Interviewer: The target is the thiamine biosynthesis protein ThiS from Capnocytophaga: MEITINNQSVHFEKQPLLEELVLSFTSGKINGIAVALNGKVIAKEQWTATLVNTSDNVLIITATQGG

The starting antibody Fv, numbered sequentially along each chain, is: VH: QVQLPESGPRLVKPSETLSLTCSVSGESIGSRLTGWTWIRQHPGKGLEWIGNIHRIEYITYSPSLKTRLTISIDTSKNQFYLRLNSATAADTAVYYCARLSFKYGGSEGDSEAIDVWGQGTTVTVSS VL: DIVMTQSPLSLPVTPGEPASISCRSSQSYNDNGIEIDVDWYLQKPGQSPQLLIYLNSIRASGVPDRFSGSGSGTYFTLKISRVEAEDVGVYYCMQNDFTIYTFGQGTKVEIK

Co-folded model of the target and the binder:
């Protein structure tokens, strides 16, 4: 399956939970980030219950400086 | 106890592919909150990160090695692999595989850390 | 790329005395706007590295409380309150951002 993370196309053999994808991509540095799936912000507590599908667009956004 | 023995040819000829296997025991390589990494250490030098792979097969590579480097995982064999094409004498090193674990830090934040290391295998690239 | 620079590179110590190792990063934020934090590793003679400290200051499981870490911005410190003979080896700081892990060049600690 193929998805987009921060405008980069990424191939996965196994369908990920959003949590797994975010932790892998950020090297576990999740403080001060927000995650949007197909334009909708997904709260941190929902990441373990959110599956990522083929052609999904994931945007990982860092908080502004000063946070 | 988690153990990460490295294996592969100890002598590699220039221009050939350096190939190593990390065999994970005591834990499933598909564990949810873990990743896997390769690090090397040249003779008399410090540590150099090579690349990471997670169970979802998200892979990152050191920029200096990226064009020659392939890291892969086989969850059915509980192994992950390093392939470094077009080897040169500069690739002579001790190669370590290791486990990345997500560490929860509370108010300190969260991060990955390299918390279990293999014993290392020496690979020499020479004619 | 973020460069991690350790000081000193060689640290002769007397058992029972304190020791301090510093690590400086070339920038205080990674390319994704997250402040840099540092892990510390010890490689004892003839052994693989072992994790001592992560997230600047949190001791890994089984690490004695004589080891402590601190720092922020571009300057990070590992301290040993009372050096023991078993503490000899090479100490490395390391940072990870989303995409690149970088080690310092190492500090060799020996009993003088």

Designer: Every structure and binding outcome here is computed, and none has been measured.

Interviewer: The first variant has H:Y58L and H:D110L. Heavy-chain H:Tyr58 rests on the target's Val10, Ser24 and Phe25, and H:Asp110 on its Ile30. Should these edits be avoided?

Designer: Together, yes: predicted binding drops sharply, and no reliable pose emerges. Leucine may cover that largely hydrophobic patch less well than tyrosine, though either edit could be responsible.

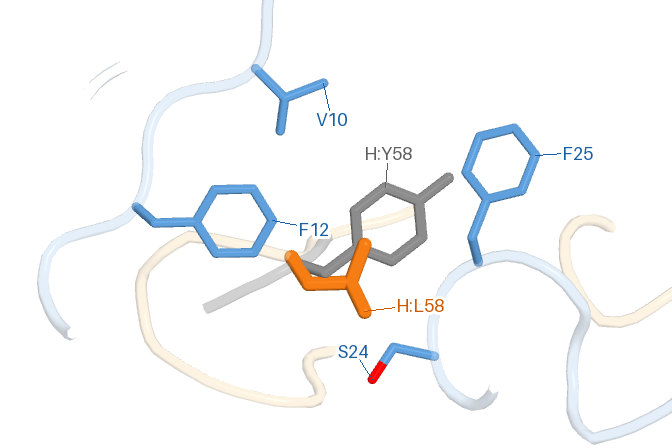
H:Y58L laid onto the parent's pose near Val10, Phe12, Ser24 and Phe25, with the old side chain gray, the new orange and the target blue. Each close-up shows one of several predicted models, with close polar atoms joined by dashes; a bond that most other predictions lack is treated as absent in the text.

Interviewer: Next come H:I56Y, H:F102M and, in the light chain, L:D37Y and L:F98L. On the target, H:Ile56 touches Phe12, Glu20 and Leu21; H:Phe102, Leu23 and Gly28; L:Asp37, Lys29; and L:Phe98, Phe25 through Ser27. Do they reduce binding?

Designer: Yes, they are predicted to, and the pose is uncertain. Tyrosine cannot keep L:Asp37's salt bridge, which is one possible cause.

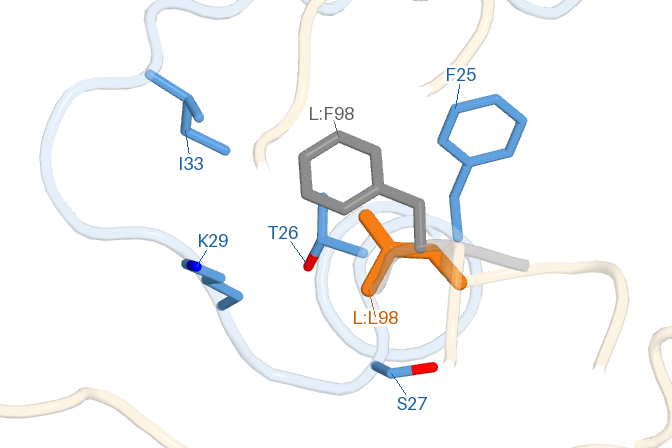
L:F98L with target Phe25, Thr26, Ser27 and Lys29.

Interviewer: H:Y58M and L:F98A replace two rings that both touch target Phe25. Do they favour binding or disfavour it?

Designer: They disfavour it in the prediction. Without a dependable pose, I can't say which ring is missed.

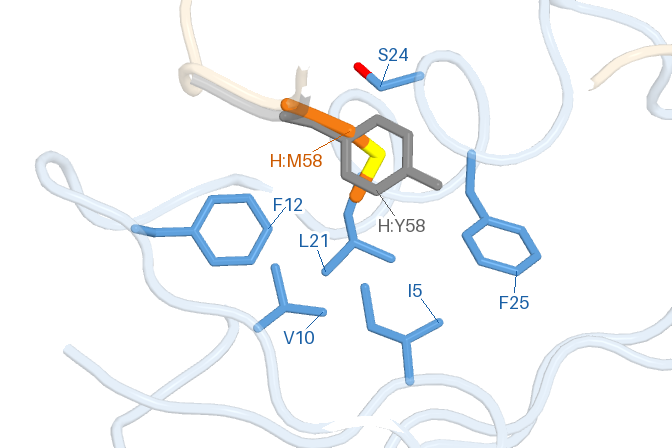
H:Y58M with target Val10, Phe12, Ser24 and Phe25.

Interviewer: Consider H:R55H, H:S111N, L:F98Y and L:Y101F. H:Arg55 pairs with target Glu20 near Lys14, H:Ser111 hydrogen-bonds to Gly28 and Lys29, and both light-chain rings contact Ser27. Predict the outcome for complex formation.

Designer: It is predicted to be strongly disfavoured. Several edits look conservative, yet no trustworthy pose remains to explain the loss.

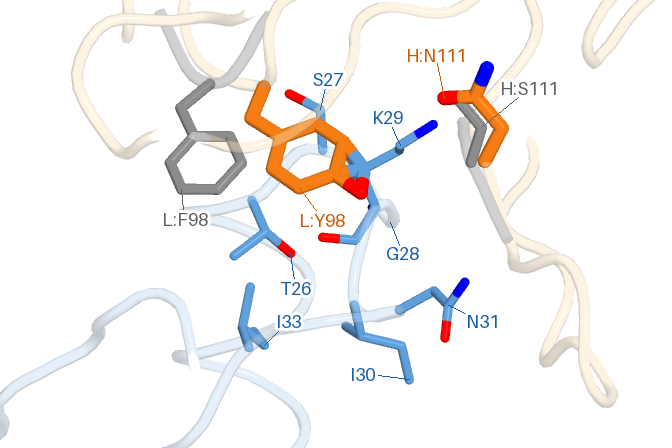
L:F98Y and H:S111N with target Thr26 through Asn31.

Interviewer: Now H:R32H, L:D37K, L:N96G and L:F98L. H:Arg32 forms a salt bridge with target Glu19, L:Asp37 and L:Asn96 hold Lys29, and L:Phe98 lies against Phe25 and Thr26. I need a binder at least as good as the parent sequence. Does this clear that bar?

Designer: No, it is predicted to fall far short, with no settled pose. Giving up both salt bridges and pointing lysine toward lysine plausibly hurts.

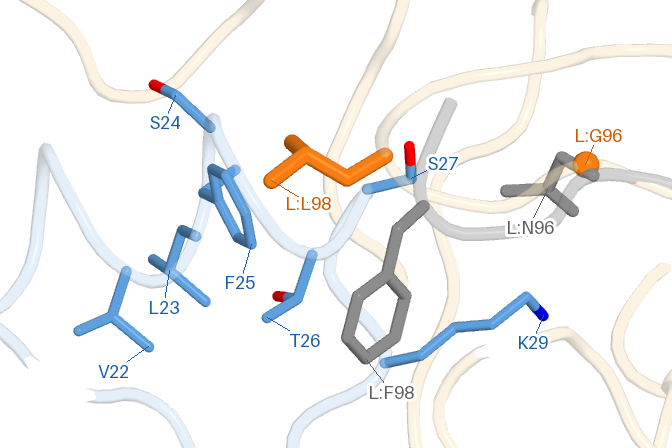
L:F98L and L:N96G laid onto the parent's pose near target Phe25, Thr26, Ser27 and Lys29.

Interviewer: Take H:L33Y and H:H54Y. H:Leu33 only grazes target Leu23, while H:His54 sits against Ser24. Do they improve affinity?

Designer: Yes, predicted affinity improves greatly, and both enter the parent sequence. H:Tyr33 packs against the target's helical Glu19 and Leu23 and hydrogen-bonds to Glu19, while H:Tyr54 keeps the Ser24 contact. H:Tyr104 also bonds to Glu19, H:Tyr58 reaches Phe12, and H:Glu57 pairs with Lys14. A ring tipped with a hydroxyl seems to suit a leucine beside a carboxylate, but neither edit is tested alone.

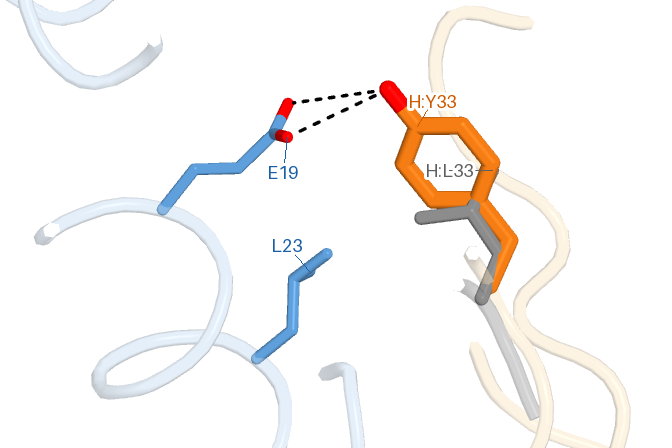
H:L33Y with target Glu19 and Leu23.

Interviewer: H:Y58F takes the hydroxyl off the ring now touching target Val10, Phe12, Ser24 and Phe25. Should it be avoided?

Designer: Yes, modelled binding drops. Phenylalanine loses Phe12, while the links from H:Arg32 and H:Tyr104 to Glu19 and from H:Glu57 to Lys14 disappear. I infer that the whole tyrosine helps seat the heavy chain.

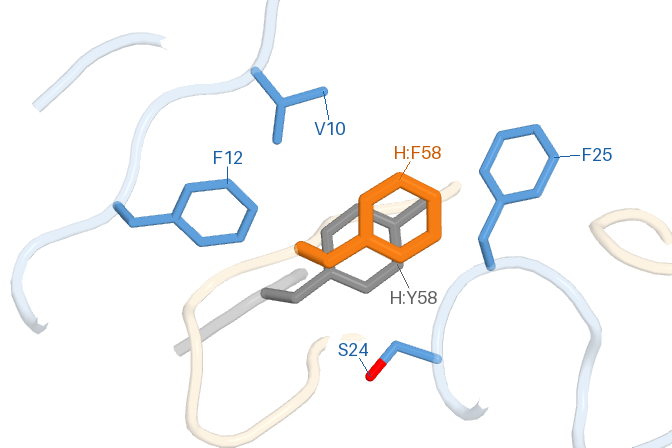
H:Y58F with target Val10, Phe12, Ser24 and Phe25.

Interviewer: Next are H:R55E, H:I56T, H:D110N and L:Y29F. On the target, H:Arg55 pairs with Glu20; H:Ile56 touches Phe12, Pro16 and Glu20; H:Asp110 contacts Ile30, Asn31 and Lys44; and L:Tyr29 meets Thr64. Do they reduce binding?

Designer: Yes, severely in the prediction, leaving no credible pose. An acid facing Glu20 and a smaller, more polar residue beside Phe12 are both suspects.

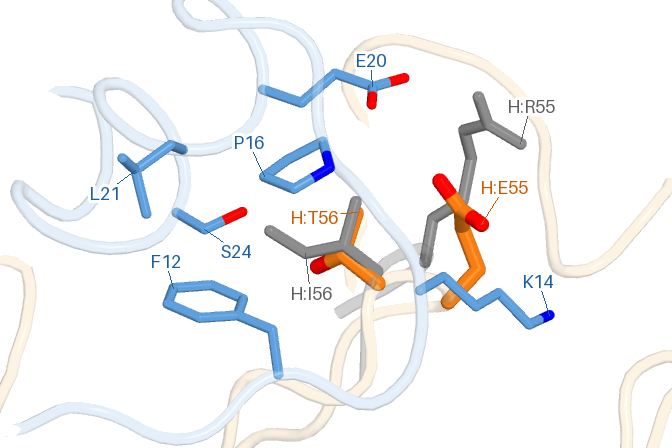
H:I56T and H:R55E laid onto the parent's pose near target Phe12, Lys14, Pro16 and Glu20.

Interviewer: L:F98S alone replaces the ring against target Phe25 and Thr26. Does it favour binding or disfavour it?

Designer: It is expected to disfavour it. Serine keeps Thr26 and gains a backbone hydrogen bond with Ser27, but leaves Phe25. H:Tyr104 also loses Glu19, Leu23 and Ile30. A polar group may suit this spot poorly, though the contacts don't establish that size matters.

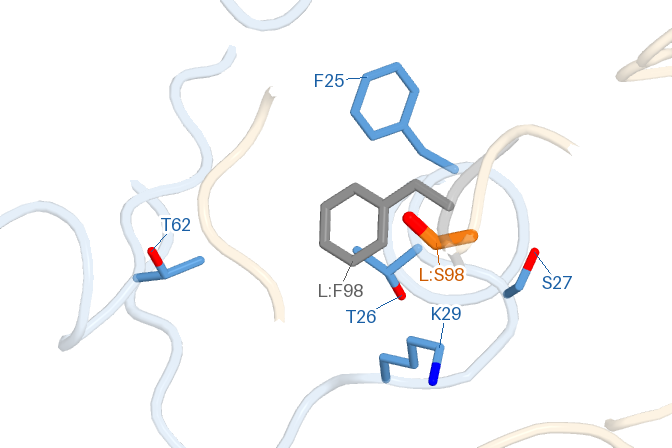
L:F98S with target Phe25, Thr26, Ser27 and Lys29.

Interviewer: Consider H:Y58Q, H:F102W, H:G109E and L:G33D. H:Tyr58 covers the target's Phe25 patch and H:Phe102 meets Leu23 and Gly28. H:Gly109 brushes Asn31, and L:Gly33 brushes Thr62 and Thr64. What happens to complex formation?

Designer: It is predicted to be heavily disfavoured, and the pose is unresolved. Glutamine is a polar substitute on a hydrophobic patch, and the larger residues could crowd the interface.

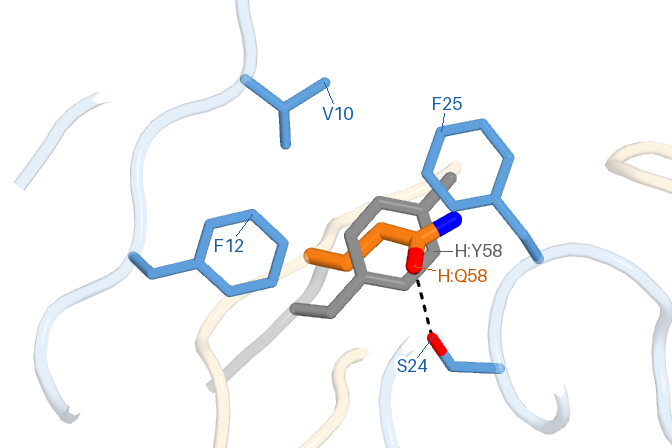
H:Y58Q with target Val10, Phe12, Ser24 and Phe25.

Interviewer: Now L:F98D and L:Y101N. L:Phe98 rests on target Phe25 and Thr26, and L:Tyr101 hydrogen-bonds to Ser27. Does this variant at least match the parent sequence?

Designer: No, it falls short in the prediction. L:Asp98 merely skims Ser24 through Ser27, L:Asn101 has no lasting contact, and H:Arg32 shifts from Glu19 to Glu20. The short polar pair probably loosens the hold around Ser27.

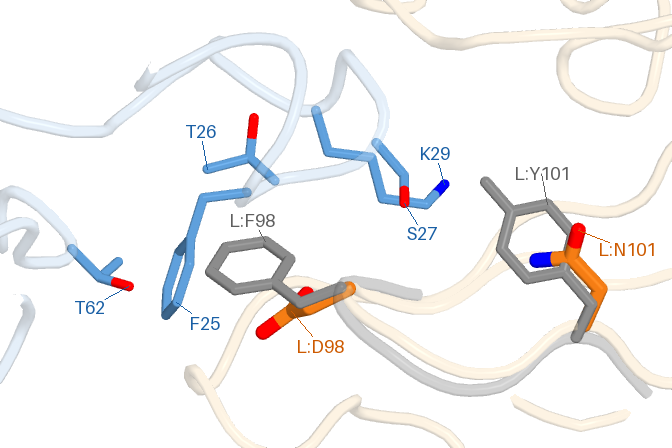
L:F98D and L:Y101N with target Phe25, Thr26, Ser27 and Lys29.

Interviewer: Take H:Y54F, H:R55K, H:Y58M and L:D37P. Both tyrosines touch target Ser24, H:Arg55 pairs with Glu20, and L:Asp37 with Lys29. Does affinity improve?

Designer: No, computed affinity drops steeply, without a convincing pose. Losing H:Tyr58 or the charge partner for Lys29 could each contribute.

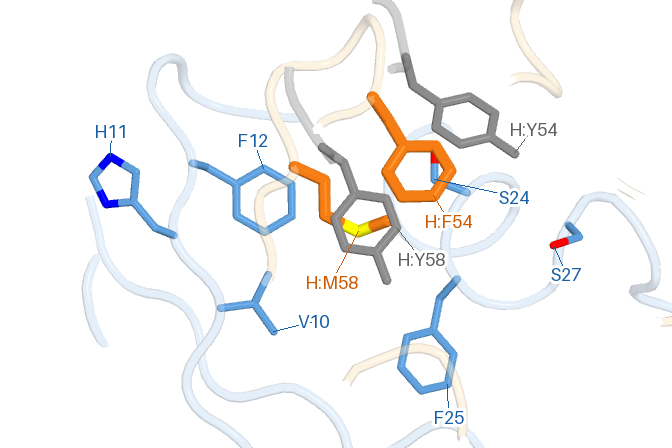
H:Y58M and H:Y54F with target Val10, Phe12, Ser24, Phe25 and Ser27.

Interviewer: Next are H:Y58H, L:Y29F, L:I34M and L:F98Y. The old residues touch the target's Phe25 patch, Thr64, Thr62, and Phe25 with Thr26, respectively. Should these edits be avoided?

Designer: As a set, yes, since predicted binding falls. H:His58 loses Val10 and Phe12, L:Phe29 disengages, L:Met34 moves to Lys29, and L:Tyr98 trades Phe25 for a backbone bond with Ser27. Thinner packing in several places is a plausible explanation.

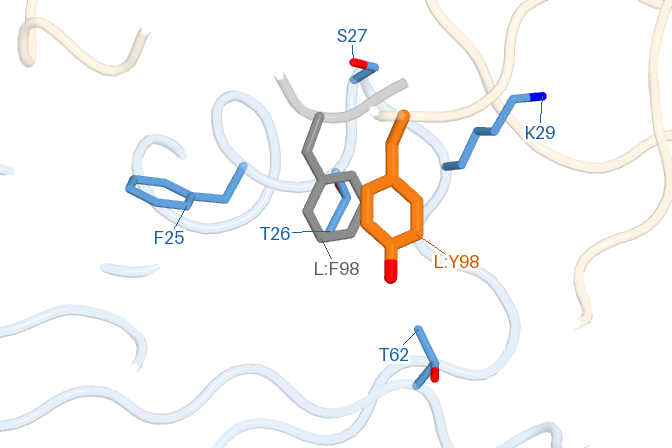
L:F98Y with target Phe25, Thr26, Ser27 and Thr62.

Interviewer: H:E57G removes an acid that pairs with target Lys14 and presses against Glu13. Does it reduce binding?

Designer: No, predicted binding increases, and the edit joins the parent sequence. Glycine makes only faint contact with His11 through Glu13, but neighbouring H:Ile56 gains backbone-to-backbone hydrogen bonds with Glu13 and Lys14. Removing the repulsion and bulk probably lets the main chains meet, outweighing the salt bridges lost here and at H:Arg32.

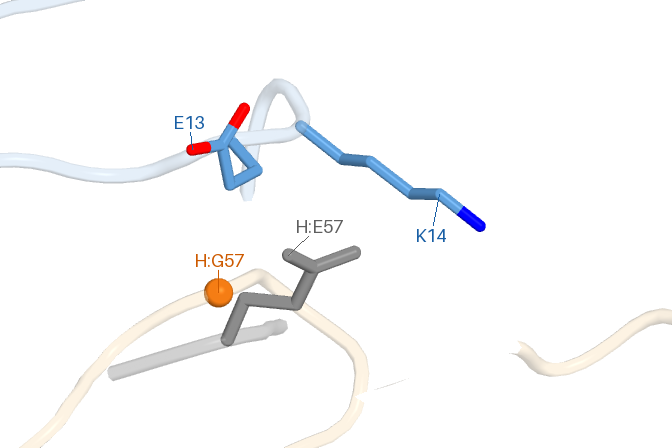
H:E57G with target Glu13 and Lys14.

Interviewer: Now H:S111G and L:I36P. H:Ser111 bonds backbone to backbone with target Gly28, while L:Ile36 has no stable target contact. Do they favour binding or disfavour it?

Designer: They disfavour it in the model. Glycine keeps the Gly28 bond, proline stays clear of the target, and L:Asn96 loses a hydrogen bond to Lys29. Proline might distort its loop, but the contacts explain little.

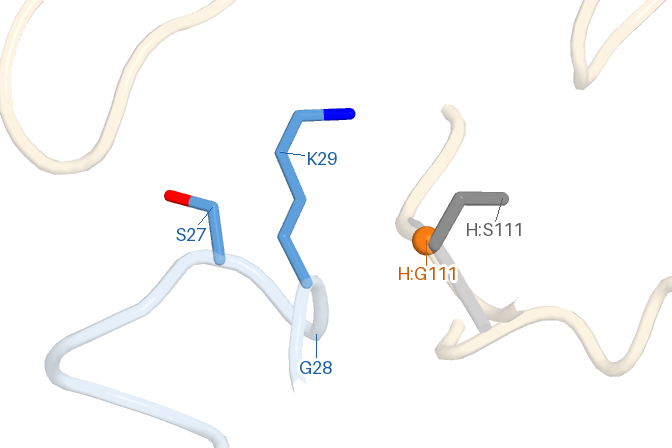
H:S111G with target Ser27, Gly28 and Lys29.

Interviewer: Consider H:G57D and H:E112P. H:Gly57 skims target His11 through Glu13, and H:Glu112 lies against Ser27. Predict the effect on complex formation.

Designer: It is predicted to be strongly disfavoured. H:Pro112 touches Ser27 and Lys29, but H:Asp57 puts negative charge back beside Glu13, and H:Ile56 loses both backbone bonds. That fits the earlier reading of this position, though proline may share the blame.

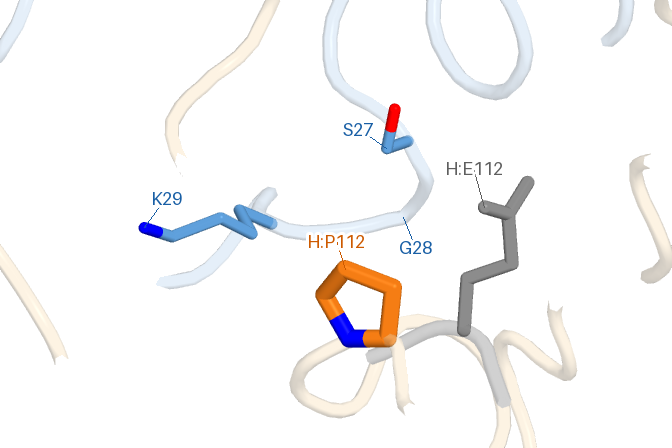
H:E112P with target Ser27, Gly28 and Lys29.

Interviewer: Take H:R55H, H:S111G, L:I34L and L:F98A. On the target, H:Arg55 pairs with Glu20 near Lys14, H:Ser111 bonds to Gly28, L:Ile34 touches Lys29 and Thr62, and L:Phe98 contacts Phe25 through Ser27. Is this at least as good as the parent sequence?

Designer: Yes, it is predicted to surpass it, and all four edits are kept. H:His55 hydrogen-bonds to Glu20 without the like-charge encounter with Lys14, and H:Gly111 retains Gly28. L:Leu34 adds Thr26, while L:Ala98 packs against Thr26 and Lys29. H:Arg32 regains Glu19, though H:Asp110 loses Lys44. Less repulsion and a snugger fit may explain the gain. Three of these edits also appear in losing variants, so context seems to matter, and none earns individual credit.

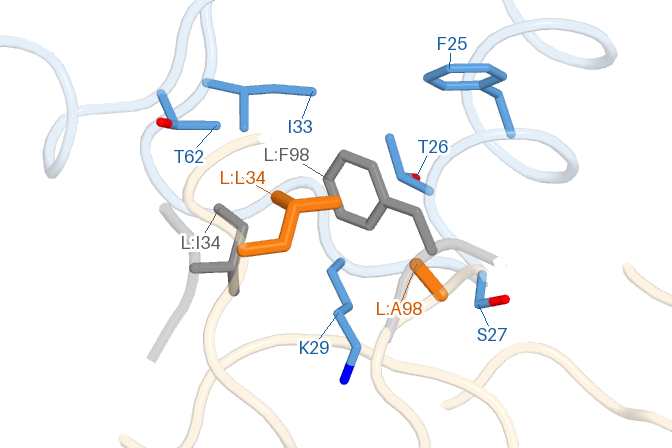
L:F98A and L:I34L with target Phe25, Thr26, Lys29 and Thr62.

Interviewer: Which design is best overall?

Designer: That last variant, predicted to bind far better than the start, with a confidently modelled interface. It carries H:L33Y, H:H54Y, H:R55H, H:E57G, H:S111G, L:I34L and L:F98A: VH: QVQLPESGPRLVKPSETLSLTCSVSGESIGSRYTGWTWIRQHPGKGLEWIGNIYHIGYITYSPSLKTRLTISIDTSKNQFYLRLNSATAADTAVYYCARLSFKYGGSEGDGEAIDVWGQGTTVTVSS VL: DIVMTQSPLSLPVTPGEPASISCRSSQSYNDNGLEIDVDWYLQKPGQSPQLLIYLNSIRASGVPDRFSGSGSGTYFTLKISRVEAEDVGVYYCMQNDATIYTFGQGTKVEIK

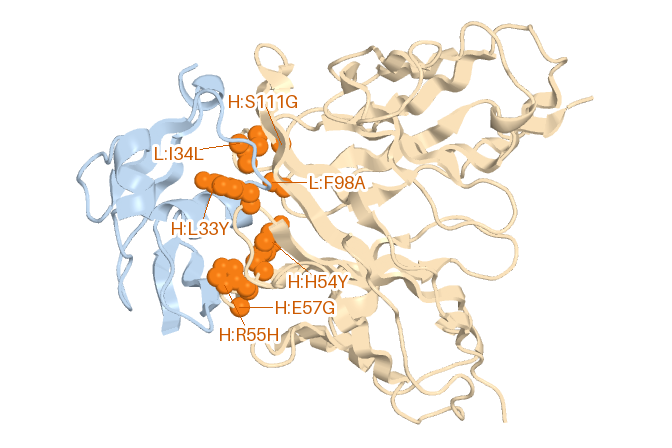
The final complex, with the target pale blue, the binder pale orange and side chains that differ from the start as orange spheres.

Interviewer: What does this target want from a binder?

Designer: The predictions favour tyrosines along its helix: H:Tyr33 at Glu19 and Leu23, H:Tyr54 at Ser24, and H:Tyr58 across Val10, Phe12 and Phe25. Every variant replacing H:Tyr58 fares worse, even with phenylalanine alone. They also favour H:Gly57, which seems to let H:Ile56 pair with the target's backbone while packing against Phe12.

In the best model, the target's charged residues have partners: H:Arg32 for Glu19, H:His55 for Glu20 and L:Asp37 for Lys29. Its Ser27 and Gly28 are held by H:Phe102 and by hydrogen bonds from H:Gly111, H:Glu112 and L:Tyr101. Near Thr26, the nonpolar L:Leu34 and L:Ala98 work in combination, so a ring is not essential there.

The predictions argue against an acid beside Glu13 and polar replacements at L:98. Less certainly, since those edits come in groups, they discourage like charges facing Glu20 or Lys29 and new prolines in the binding loops.